Nanobody variants against an anti-sigma factor antagonist

At the start of one helix in this target sits a serine, side by side with a second serine, and it is the most distinctive residue of the site. In this protein family, a serine at that point is commonly the one phosphorylated to switch the protein's partnerships. The target is an anti-sigma factor antagonist from Pseudomonadota, and the binder is a nanobody. Every structure and every outcome below was computed, not measured: the effect of each sequence change was read from how a structure prediction model rated the interface.

Target sequence: MSVSIHTQTQGQIAKIKLKGRFNFSAHREFRDAYTSALTDAQVKSFEIDMQDVDYIDSSALGMLLLLKERADAERKEIQIVRCSPVVLDVFKVANFKNLFKIS
Starting nanobody: QVQLQESGGGLVQAGGSLRLSCAASGSISGALQLGWYRQAPGKLRELVAAIFIGGLTYYADSVKGRFTISRDNAKNTVYLQMNSLKAEDTAVYYCNAFYNYNGRVRGYWGQGTQVTVSS

Predicted complex (target, then binder):
């Protein structure tokens, strides 16, 4: 079972919507989804929508840390929205609230 | 700045074992992630194993039960014990660490060590 990723830039926000199982099998697709927005001067922030993510494992933490490092180098903020309680528990253990705006 | 140095790679027969070491020039106790990635020719670099802050661990499905990541905070060293090696494990293995600097993430990577598994 894989993730499906939809991307759309609205104004200054690169929106990335994830659906399904967000794990390492999505690594290339996730990187491809954010790569052009990283260097786009019009984009000031990312919004990662996790409403339809029903599974996350710790490999997703590594993928998000890599995105965060790259976004920080480009001075872009990252917001993660609409996380399920299970996903929020994983982020709490990983101390991600200090790195991402989570709502 | 943290420098990472891998060692322990080499040529090994299938079914054998290797232990990779990654020495860090600074403290690893506060790292967001301590990890091992690998890259085979023609493939993307993949996360093999990681220890995250908070105690979570990750292993790729292809290595579960065969590989073990561990750390020695006193020696600032991360290890990957690789047992029951298969030809498919042949790759350059990279040590990685991510740190939090006031809400900004910095990643550090070693130069890589080659692991070659022959039959």
């Amino acid at each position: 079972m894989s993730v499906s990723i939809h991307t759309q830039t609205q104004g200054q926000i690169a929106k990335i919507k994830l659906k399904g199982r967000f794990n390492f099998s999505a690594h290339r697709e996730f990187r491809d989804a954010y790569t052009s927005a990283l260097t786009d001067a019009q984009v000031k922030s990312f919004e990662i929508d996790m409403q339809d993510v029903d599974y996350i494992d710790s490999s997703a933490l590594g993928m998000l840390l890599l995105l965060k490092e790259r976004a920080d180098a480009e001075r872009k903020e990252i917001q993660i929205v609409r996380c399920s309680p299970v996903v929020l528990d994983v982020f709490k253990v990983a101390n991600f609230k200090n790195l991402f705006k989570i709502s | 700045q943290v420098q990472l140095q891998e060692s322990g790679g080499g040529l090994v027969q299938a079914g054998g074992s290797l232990r990779l070491s990654c020495a860090a020039s600074g403290s690893i106790s506060g790292a967001l992630q301590l990890g091992w990635y690998r890259q085979a020719p023609g493939k993307l670099r993949e996360l093999v194993a990681a220890i995250f802050i908070g105690g979570l661990t990750y292993y790729a499905d292809s290595v579960k039960g065969r590989f073990t990541i561990s750390r020695d905070n006193a020696k600032n060293t991360v290890y990957l014990q690789m047992n029951s090696l298969k030809a498919e494990d042949t790759a350059v293995y990279y040590c990685n660490a991510f740190y939090n600097y006031n809400g900004r993430v910095r990643g550090y990577w070693g130069q890589g060590t080659q692991v070659t598994v022959s039959s």

Residues are numbered sequentially along each chain as shown. The distinctive serine is the target's Ser58. Around it lie a helix carrying Leu61, Leu65, Lys68, Glu69 and Asp72, a second helical patch with Val93 and Ala94, and loops that contribute Phe24 and Leu99. In the starting model, the nanobody met this surface mainly through its second and third binding loops, CDR2 and CDR3. Each variant below was built on the incumbent, the best design up to that point.

1. The first variant put glutamine in place of Tyr58, in CDR2, and valine in place of Gly103, in CDR3. Predicted binding was sharply reduced, and the incumbent stayed. Tyr58 had packed against the target's Ser59, while the backbone of Gly103 had hydrogen-bonded to Lys68. The model found no placement of the variant it could trust, so its new contacts cannot be read. Glutamine has no aromatic ring to offer Ser59, which may be part of the reason.

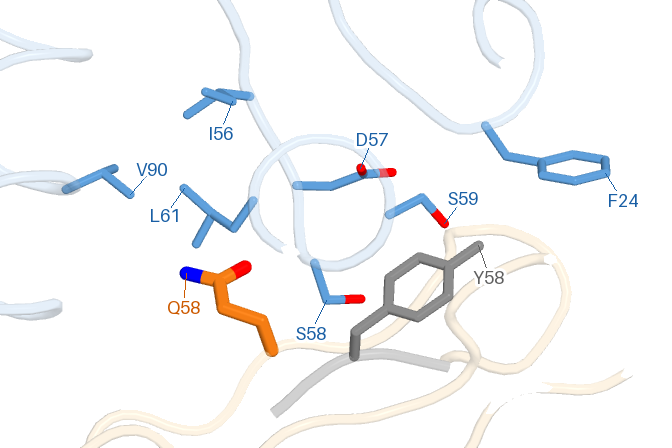
Glutamine in place of Tyr58, with the old side chain in gray, the new one in orange and target residues, including Ser59 and Phe24, in blue. Only one of the repeated predictions is pictured each time, with dashes for its possible hydrogen bonds; the description keeps to bonds found in a majority of the models.

2. Next came two CDR2 substitutions, methionine in place of Phe52 and glycine in place of Leu56. The modelled interaction became far weaker, and the starting design remained the incumbent. Phe52 had packed on the target's Ser58, Leu61 and Gly62, and Leu56 on Val93. With no reliable pose for the variant, the contacts cannot show which change did the harm.

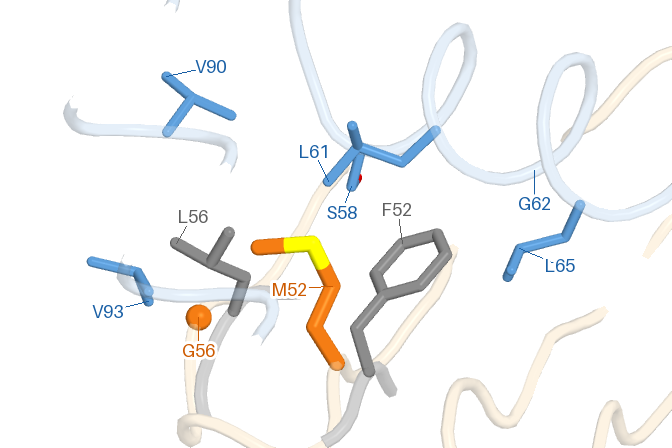
Methionine in place of Phe52 and glycine in place of Leu56, near the target's Ser58, Leu61, Gly62 and Val93.

3. This variant carried phenylalanine in place of Ile53, in CDR2, and asparagine in place of Gly107, in CDR3. It was predicted to bind much less well, so it was set aside. Yet the contacts looked largely intact: Phe53 still packed on the target's Ala94 and added Asn95, and the backbone of residue 107 kept its hydrogen bond to Glu69. The binder's Phe98 did lose its packing on Glu69, but nothing here clearly accounts for so large a drop.

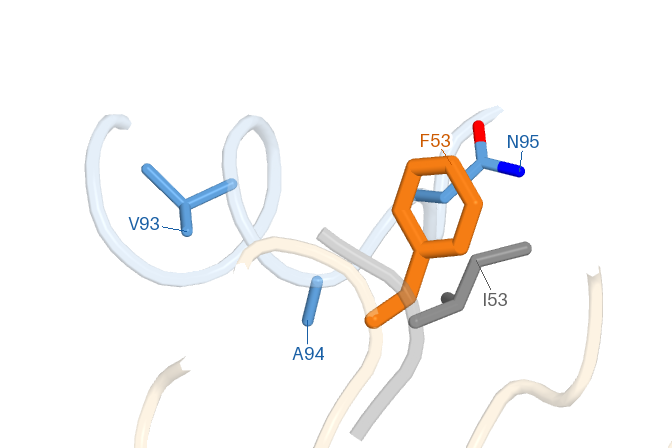
Phenylalanine in place of Ile53, beside the target's Val93, Ala94 and Asn95.

4. Tryptophan in place of Tyr58 was paired with aspartate in place of Arg106, in CDR3. Predicted binding fell steeply, and the incumbent was kept. Tyr58 had packed on the target's Ser59, and Arg106 had made only slight contact with Glu69. The variant's pose was too uncertain to interpret. Aspartate would bring a negative charge towards the negative Glu69, a plausible source of repulsion, although the larger tryptophan may also have contributed.

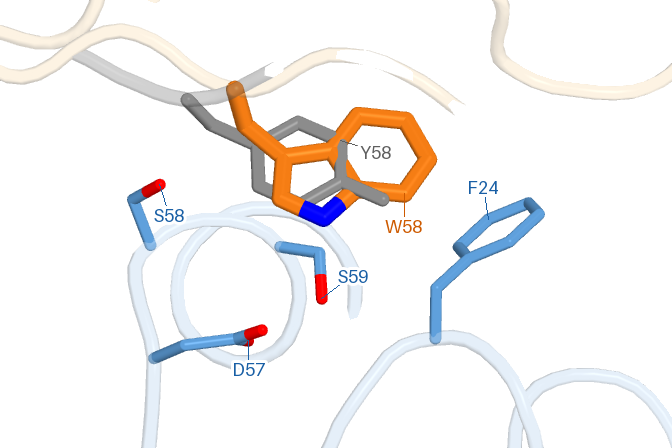
Tryptophan in place of Tyr58, near the target's Phe24, Asp57, Ser58 and Ser59.

5. Here glutamine stood in place of Phe52 and aspartate in place of Phe98, the latter in CDR3. The modelled interaction was much weaker, leaving the incumbent unchanged. Phe52 had covered the target's Ser58, Leu61 and Gly62, while Phe98 had packed on Leu65, Leu66 and Glu69. No dependable pose emerged. A charged aspartate is probably a poor match for two leucines and a glutamate, though the pairing leaves its share of the loss open.

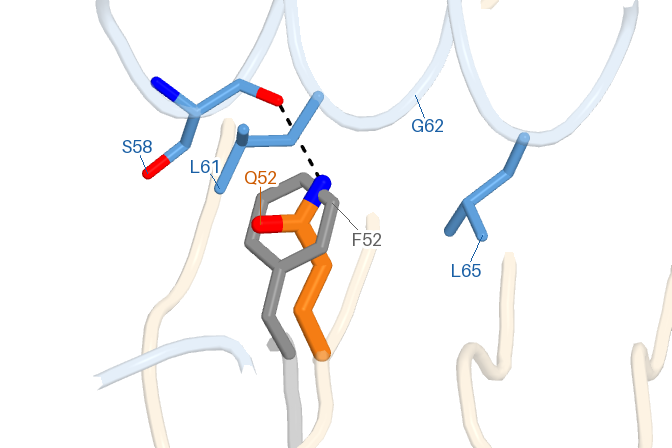
Glutamine in place of Phe52, beside the target's Ser58, Leu61, Gly62 and Leu65.

6. Two charged residues came in together: aspartate in place of Tyr58 and lysine in place of Gly107. The variant fared far worse than the incumbent, which was retained. Before the change, Tyr58 packed on the target's Ser59 and the backbone of Gly107 hydrogen-bonded to Glu69; afterwards the model could not place the binder with confidence. Lysine's positive charge might have been expected to suit Glu69, so simple charge matching does not explain the result.

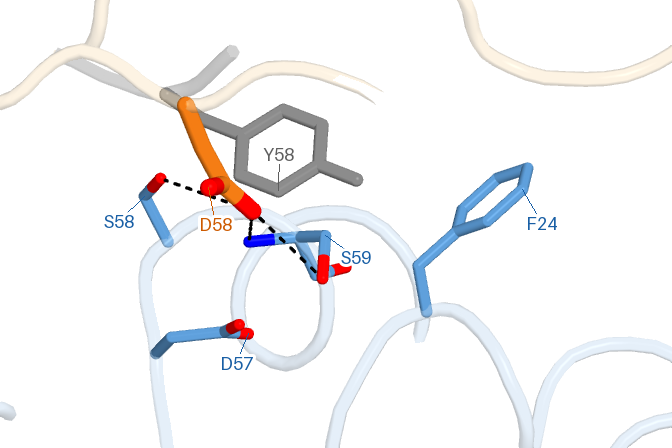
Aspartate in place of Tyr58, near the target's Phe24, Asp57, Ser58 and Ser59.

7. The seventh variant had isoleucine in place of Phe52 and leucine in place of Asn100, in CDR3. Its predicted binding was greatly reduced, and the incumbent stood. Phe52 had packed on the target's Ser58, Leu61 and Gly62, and Asn100 on Leu99. Both newcomers are nonpolar, as are several of these neighbours, yet the model gave no trustworthy arrangement. The contacts offer no explanation.

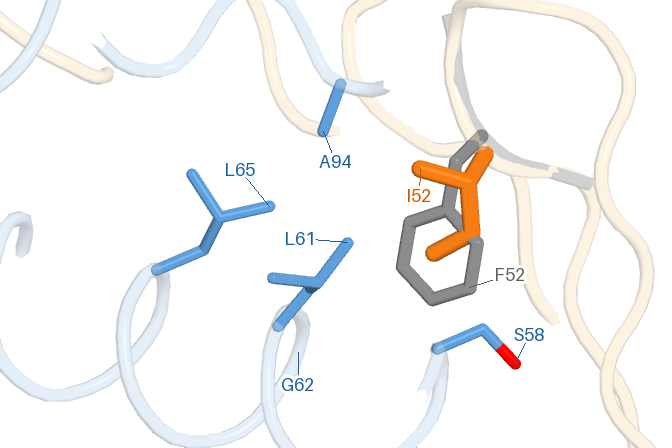
Isoleucine in place of Phe52, near the target's Ser58, Leu61, Gly62, Leu65 and Ala94.

8. Tyrosine in place of Phe52 was combined with serine in place of Gly107. Predicted binding was improved, and this variant became the incumbent. Tyr52 kept the packing on the target's Ser58, Leu61 and Gly62, and its side chain added a hydrogen bond to the backbone of Ser58. At position 107 the backbone hydrogen bond to Glu69 remained, and the serine side chain formed another to the same residue. Phe98 again lost its contact with Glu69, this time alongside a gain. The new polar groups probably helped, but the pair does not reveal which mattered more.

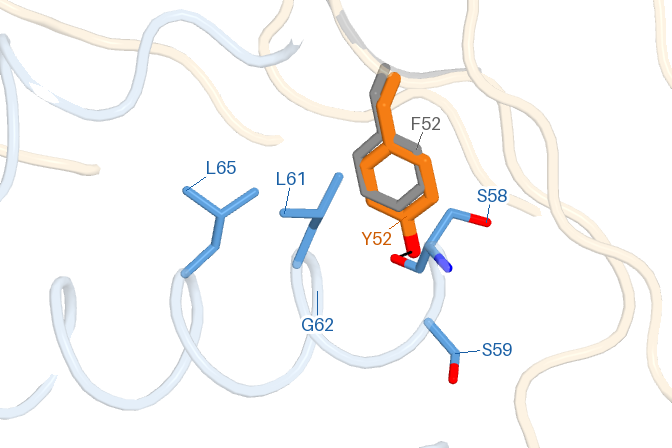
Tyrosine in place of Phe52, beside the target's Ser58, Ser59, Leu61, Gly62 and Leu65.

9. From that new incumbent, valine was placed at Ile53 and glycine at Ser107, restoring the original residue there. The modelled interaction weakened, plainly but not drastically, and the variant was dropped. Val53 still packed on the target's Ala94. Gly107 kept its backbone hydrogen bond to Glu69 but lost the one made by the serine side chain. Tyr52 gained a hydrogen bond to the backbone of Gly62, and Val105 new packing on Leu65, without rescuing the result. The lost side-chain bond is a likely contributor, though Val53 cannot be excluded.

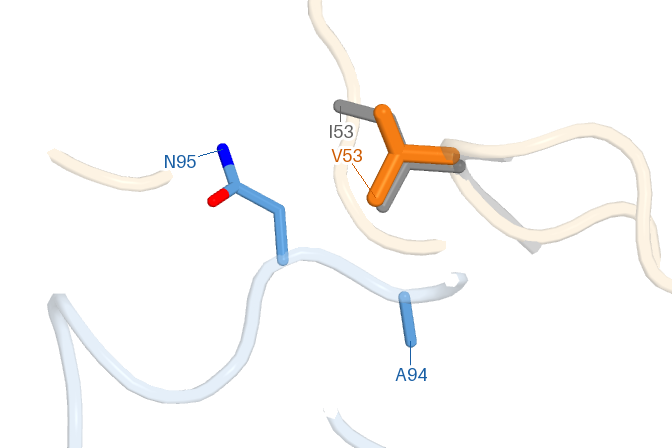
Valine in place of Ile53, beside the target's Ala94 and Asn95.

10. Isoleucine in place of Gly54, in CDR2, accompanied histidine in place of Val105, in CDR3. Predicted binding was severely reduced, and the incumbent held. Gly54 had only grazed the target's Val93. Val105 had packed on Lys68, Glu69 and Leu99, with a backbone hydrogen bond to Asp72. The variant adopted a different pose, in which Ile54 met Leu65 and Leu66 while His105 moved to Val93. Two bulkier side chains may not have fitted the original arrangement.

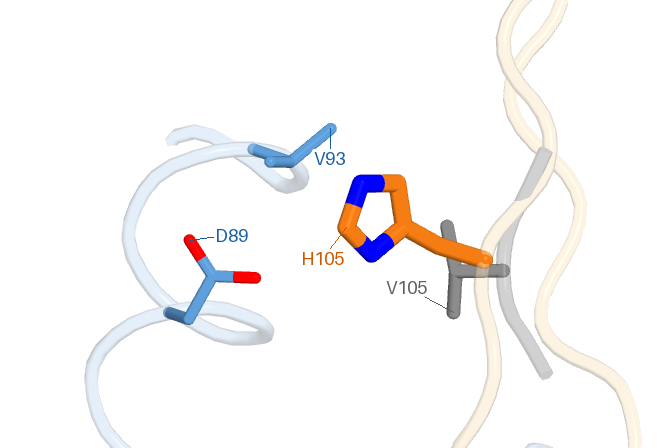
Histidine in place of Val105, with the old binder laid onto the new pose near the target's Asp89 and Val93.

11. Leucine in place of Tyr58 joined lysine in place of Arg106. The outcome was far poorer than the incumbent's, so the design did not change. The binder shifted: Leu58 packed on the target's Ser58 and Leu61 instead of Ser59, while Lys106 kept the same faint contact with Glu69. The binder's Gln33, Gly42 and Leu44 gained contacts with Leu65, Arg28 and His27 respectively. In exchange, Leu32 lost Leu65, Leu47 lost Phe24, and Tyr52 lost its hydrogen bond to the backbone of Ser58. Leucine lacks tyrosine's ring and hydroxyl, which may have encouraged the shift.

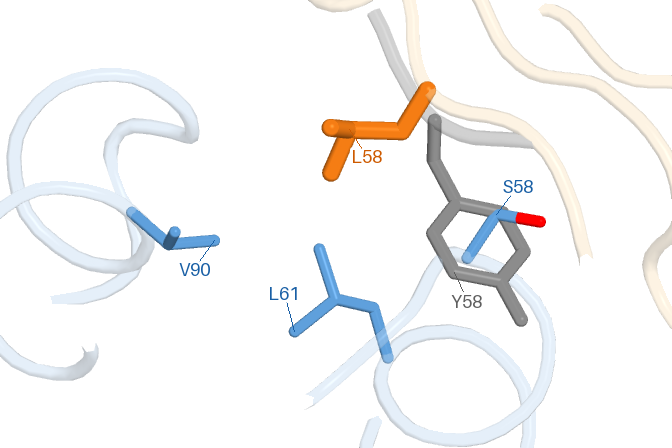
Leucine in place of Tyr58, with the old binder laid onto the new pose near the target's Ser58, Leu61 and Val90.

12. Two neighbours in CDR3 changed at once, with glycine in place of Arg104 and isoleucine in place of Val105. The model predicted a much weaker interaction, and the incumbent survived. Arg104 had packed on the target's Asp72; Val105 had packed on Lys68, Glu69 and Leu99 and hydrogen-bonded to Asp72 through its backbone. The new pose was not reliable. Glycine removes a positive charge facing the negative Asp72, a likely cost, but isoleucine's effect is not separated from it.

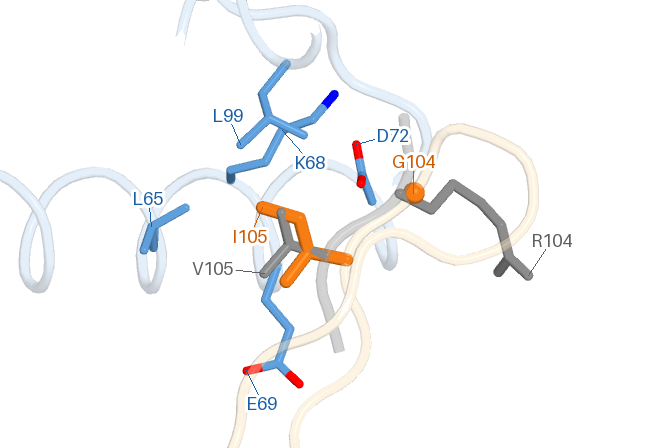
Glycine in place of Arg104 and isoleucine in place of Val105, near the target's Leu65, Lys68, Glu69, Asp72 and Leu99.

13. In this variant, valine replaced Leu32, in CDR1, and isoleucine replaced Phe98. Predicted binding dropped heavily; the incumbent was unaffected. Leu32 had packed on the target's Leu65 and Leu99, and Phe98 on Leu65 and Leu66. No believable pose followed. Both replacements are nonpolar but smaller, so they may have covered these leucines less fully.

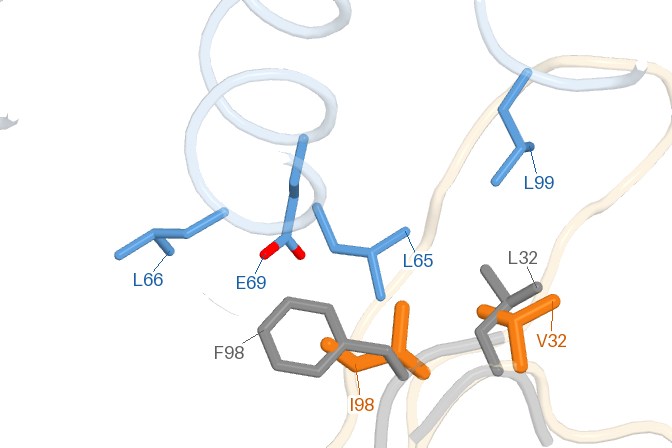
Valine in place of Leu32 and isoleucine in place of Phe98, near the target's Leu65, Leu66, Glu69 and Leu99.

14. Two acids entered CDR2, aspartate in place of Tyr52 and glutamate in place of Leu56. The modelled interaction grew stronger, and the variant took over as the incumbent. Tyr52 had packed on the target's Ser58, Leu61 and Gly62 and hydrogen-bonded to the backbone of Ser58. Asp52 gave up the contacts with Leu61 and Gly62, but hydrogen-bonded to the side chain of Ser58 and still packed on it. Glu56 left Val93 and only brushed Ser58. Elsewhere, the side chain of Gln33 gained a hydrogen bond to the backbone of Ser58 and Val105 packed on Leu65, while Thr57 lost its backbone hydrogen bond to Ser58. A small polar group seems to suit this serine, though Glu56 may share the credit.

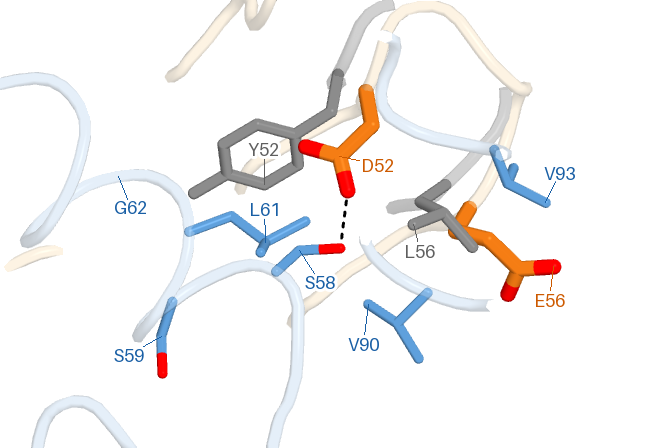
Aspartate in place of Tyr52 and glutamate in place of Leu56, near the target's Ser58, Ser59, Leu61, Gly62 and Val93.

15. With the acidic pair in place, aspartate was tried in place of Val105 and glutamine in place of Ser107. Predicted binding was much reduced, and the incumbent was retained. Val105 had packed on the target's Leu65, Lys68, Glu69 and Leu99, with a backbone hydrogen bond to Asp72; Ser107 had bonded to Glu69 through both backbone and side chain. The variant could not be placed confidently. Asp105 would probably be repelled by the nearby Glu69 and Asp72, but the loss of Ser107 may also have hurt.

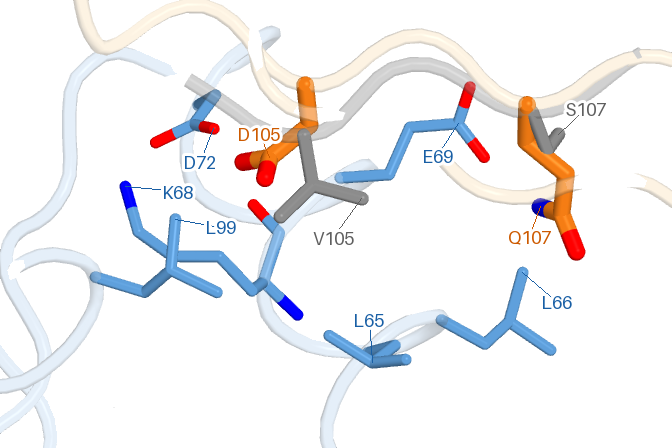
Aspartate in place of Val105 and glutamine in place of Ser107, laid onto the earlier design's pose near the target's Lys68, Glu69, Asp72 and Leu99.

16. The substitutions here were conservative: isoleucine in place of Leu32 and phenylalanine in place of Tyr58. Even so, the variant was predicted to bind far less well, and the incumbent remained. Ile32 kept its packing on the target's Leu65 but lost Leu99, whereas Phe58 still packed on Ser59. Phenylalanine differs from tyrosine only by a missing hydroxyl. The loss of Leu99 may have contributed, but these small differences hardly explain the size of the fall.

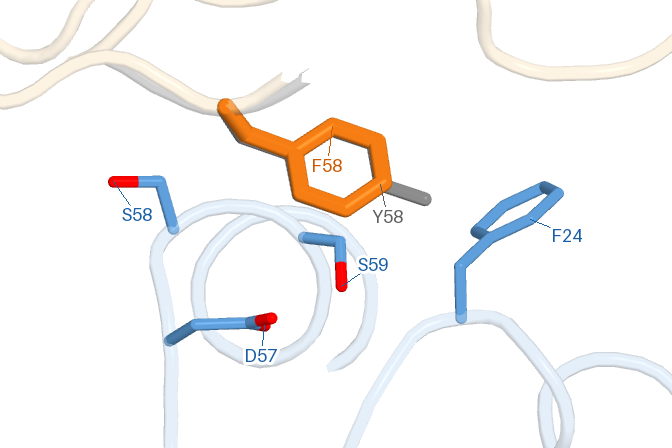
Phenylalanine in place of Tyr58, near the target's Phe24, Asp57, Ser58 and Ser59.

17. Phenylalanine in place of Asn100 came with glutamine in place of Gly103. The modelled interaction was drastically weaker, so the incumbent did not move. Phe100 kept the packing on the target's Leu99 and added Asn98. Gln103, however, lost the backbone hydrogen bond to Lys68 and merely skimmed Lys68 and Asp72. That missing bond may have outweighed the extra packing.

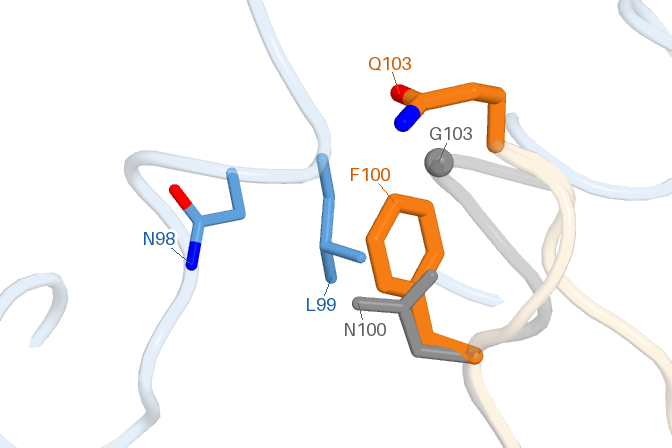
Phenylalanine in place of Asn100 and glutamine in place of Gly103, near the target's Asn98 and Leu99.

18. The last variant had tyrosine in place of Gly54 and lysine in place of Arg106. Predicted binding was greatly reduced, and the incumbent was kept. Tyr54 packed on the target's Val93 and Ala94, where Gly54 had barely reached Val93, and Tyr37 gained packing on Phe24. Lys106 kept its weak contact with Glu69. Meanwhile, Leu32 lost Leu99, Ile53 lost Ala94, and Asp52 lost its hydrogen bond to Ser58. The bulky tyrosine may have disturbed its neighbours.

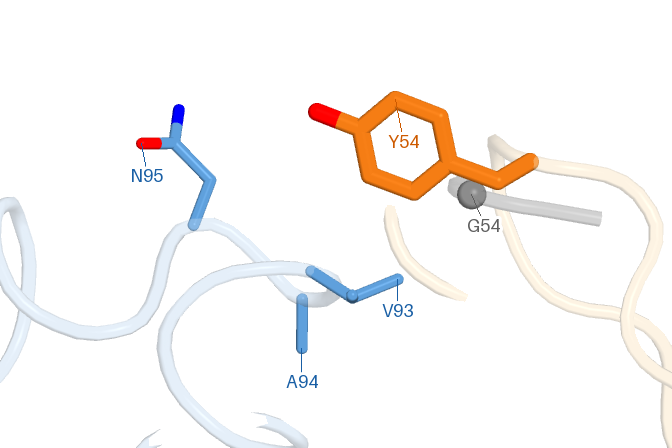
Tyrosine in place of Gly54, beside the target's Val93, Ala94 and Asn95.

The best design overall was therefore the variant from paragraph 14. It differs from the start by aspartate at 52, glutamate at 56 and serine at 107, and its predicted binding was far better than the starting design's.

Final nanobody: QVQLQESGGGLVQAGGSLRLSCAASGSISGALQLGWYRQAPGKLRELVAAIDIGGETYYADSVKGRFTISRDNAKNTVYLQMNSLKAEDTAVYYCNAFYNYNGRVRSYWGQGTQVTVSS

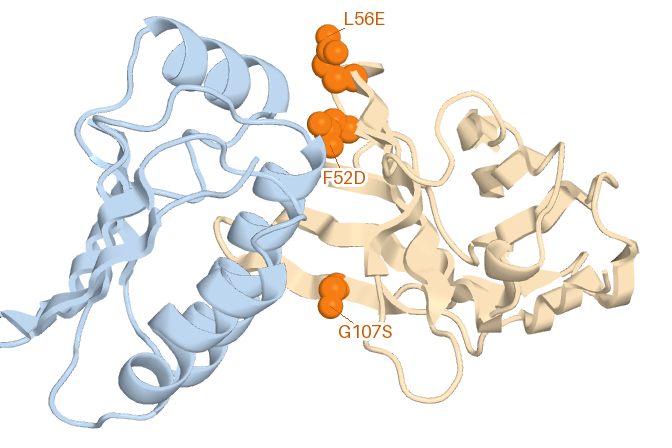
The whole final complex, with the target in pale blue, the binder in pale orange and the side chains that differ from the start as orange spheres.

What does this target want from a binder? Around its Ser58, the predictions favor a polar partner at binder position 52. Tyrosine and then aspartate both appeared in improved variants, whereas methionine, glutamine and isoleucine appeared only in failures. Polarity alone is therefore not enough, and every one of these changes had a companion. Glutamate at 56 came in with Asp52, so its own value is unknown.

Against the target's leucines, the predictions favor keeping Leu32 and Phe98; smaller or reshaped nonpolar side chains, and a charge at 98, all accompanied large losses. Val105 also looks tightly constrained, since histidine, isoleucine and aspartate each appeared in a much weaker variant. Tyr58, which packs on Ser59, tolerated none of its replacements, even phenylalanine, although each was tested alongside another change.

Near Glu69 and Asp72, a small hydrogen-bonding serine at 107 and a positive arginine at 104 fit the modelled surface. Added negative charge there is best avoided. Glycine at 54 and 103 also seems worth keeping, because larger side chains at either position coincided with large losses. A new contact is not a gain in itself: several variants added packing and were still predicted to bind far less well.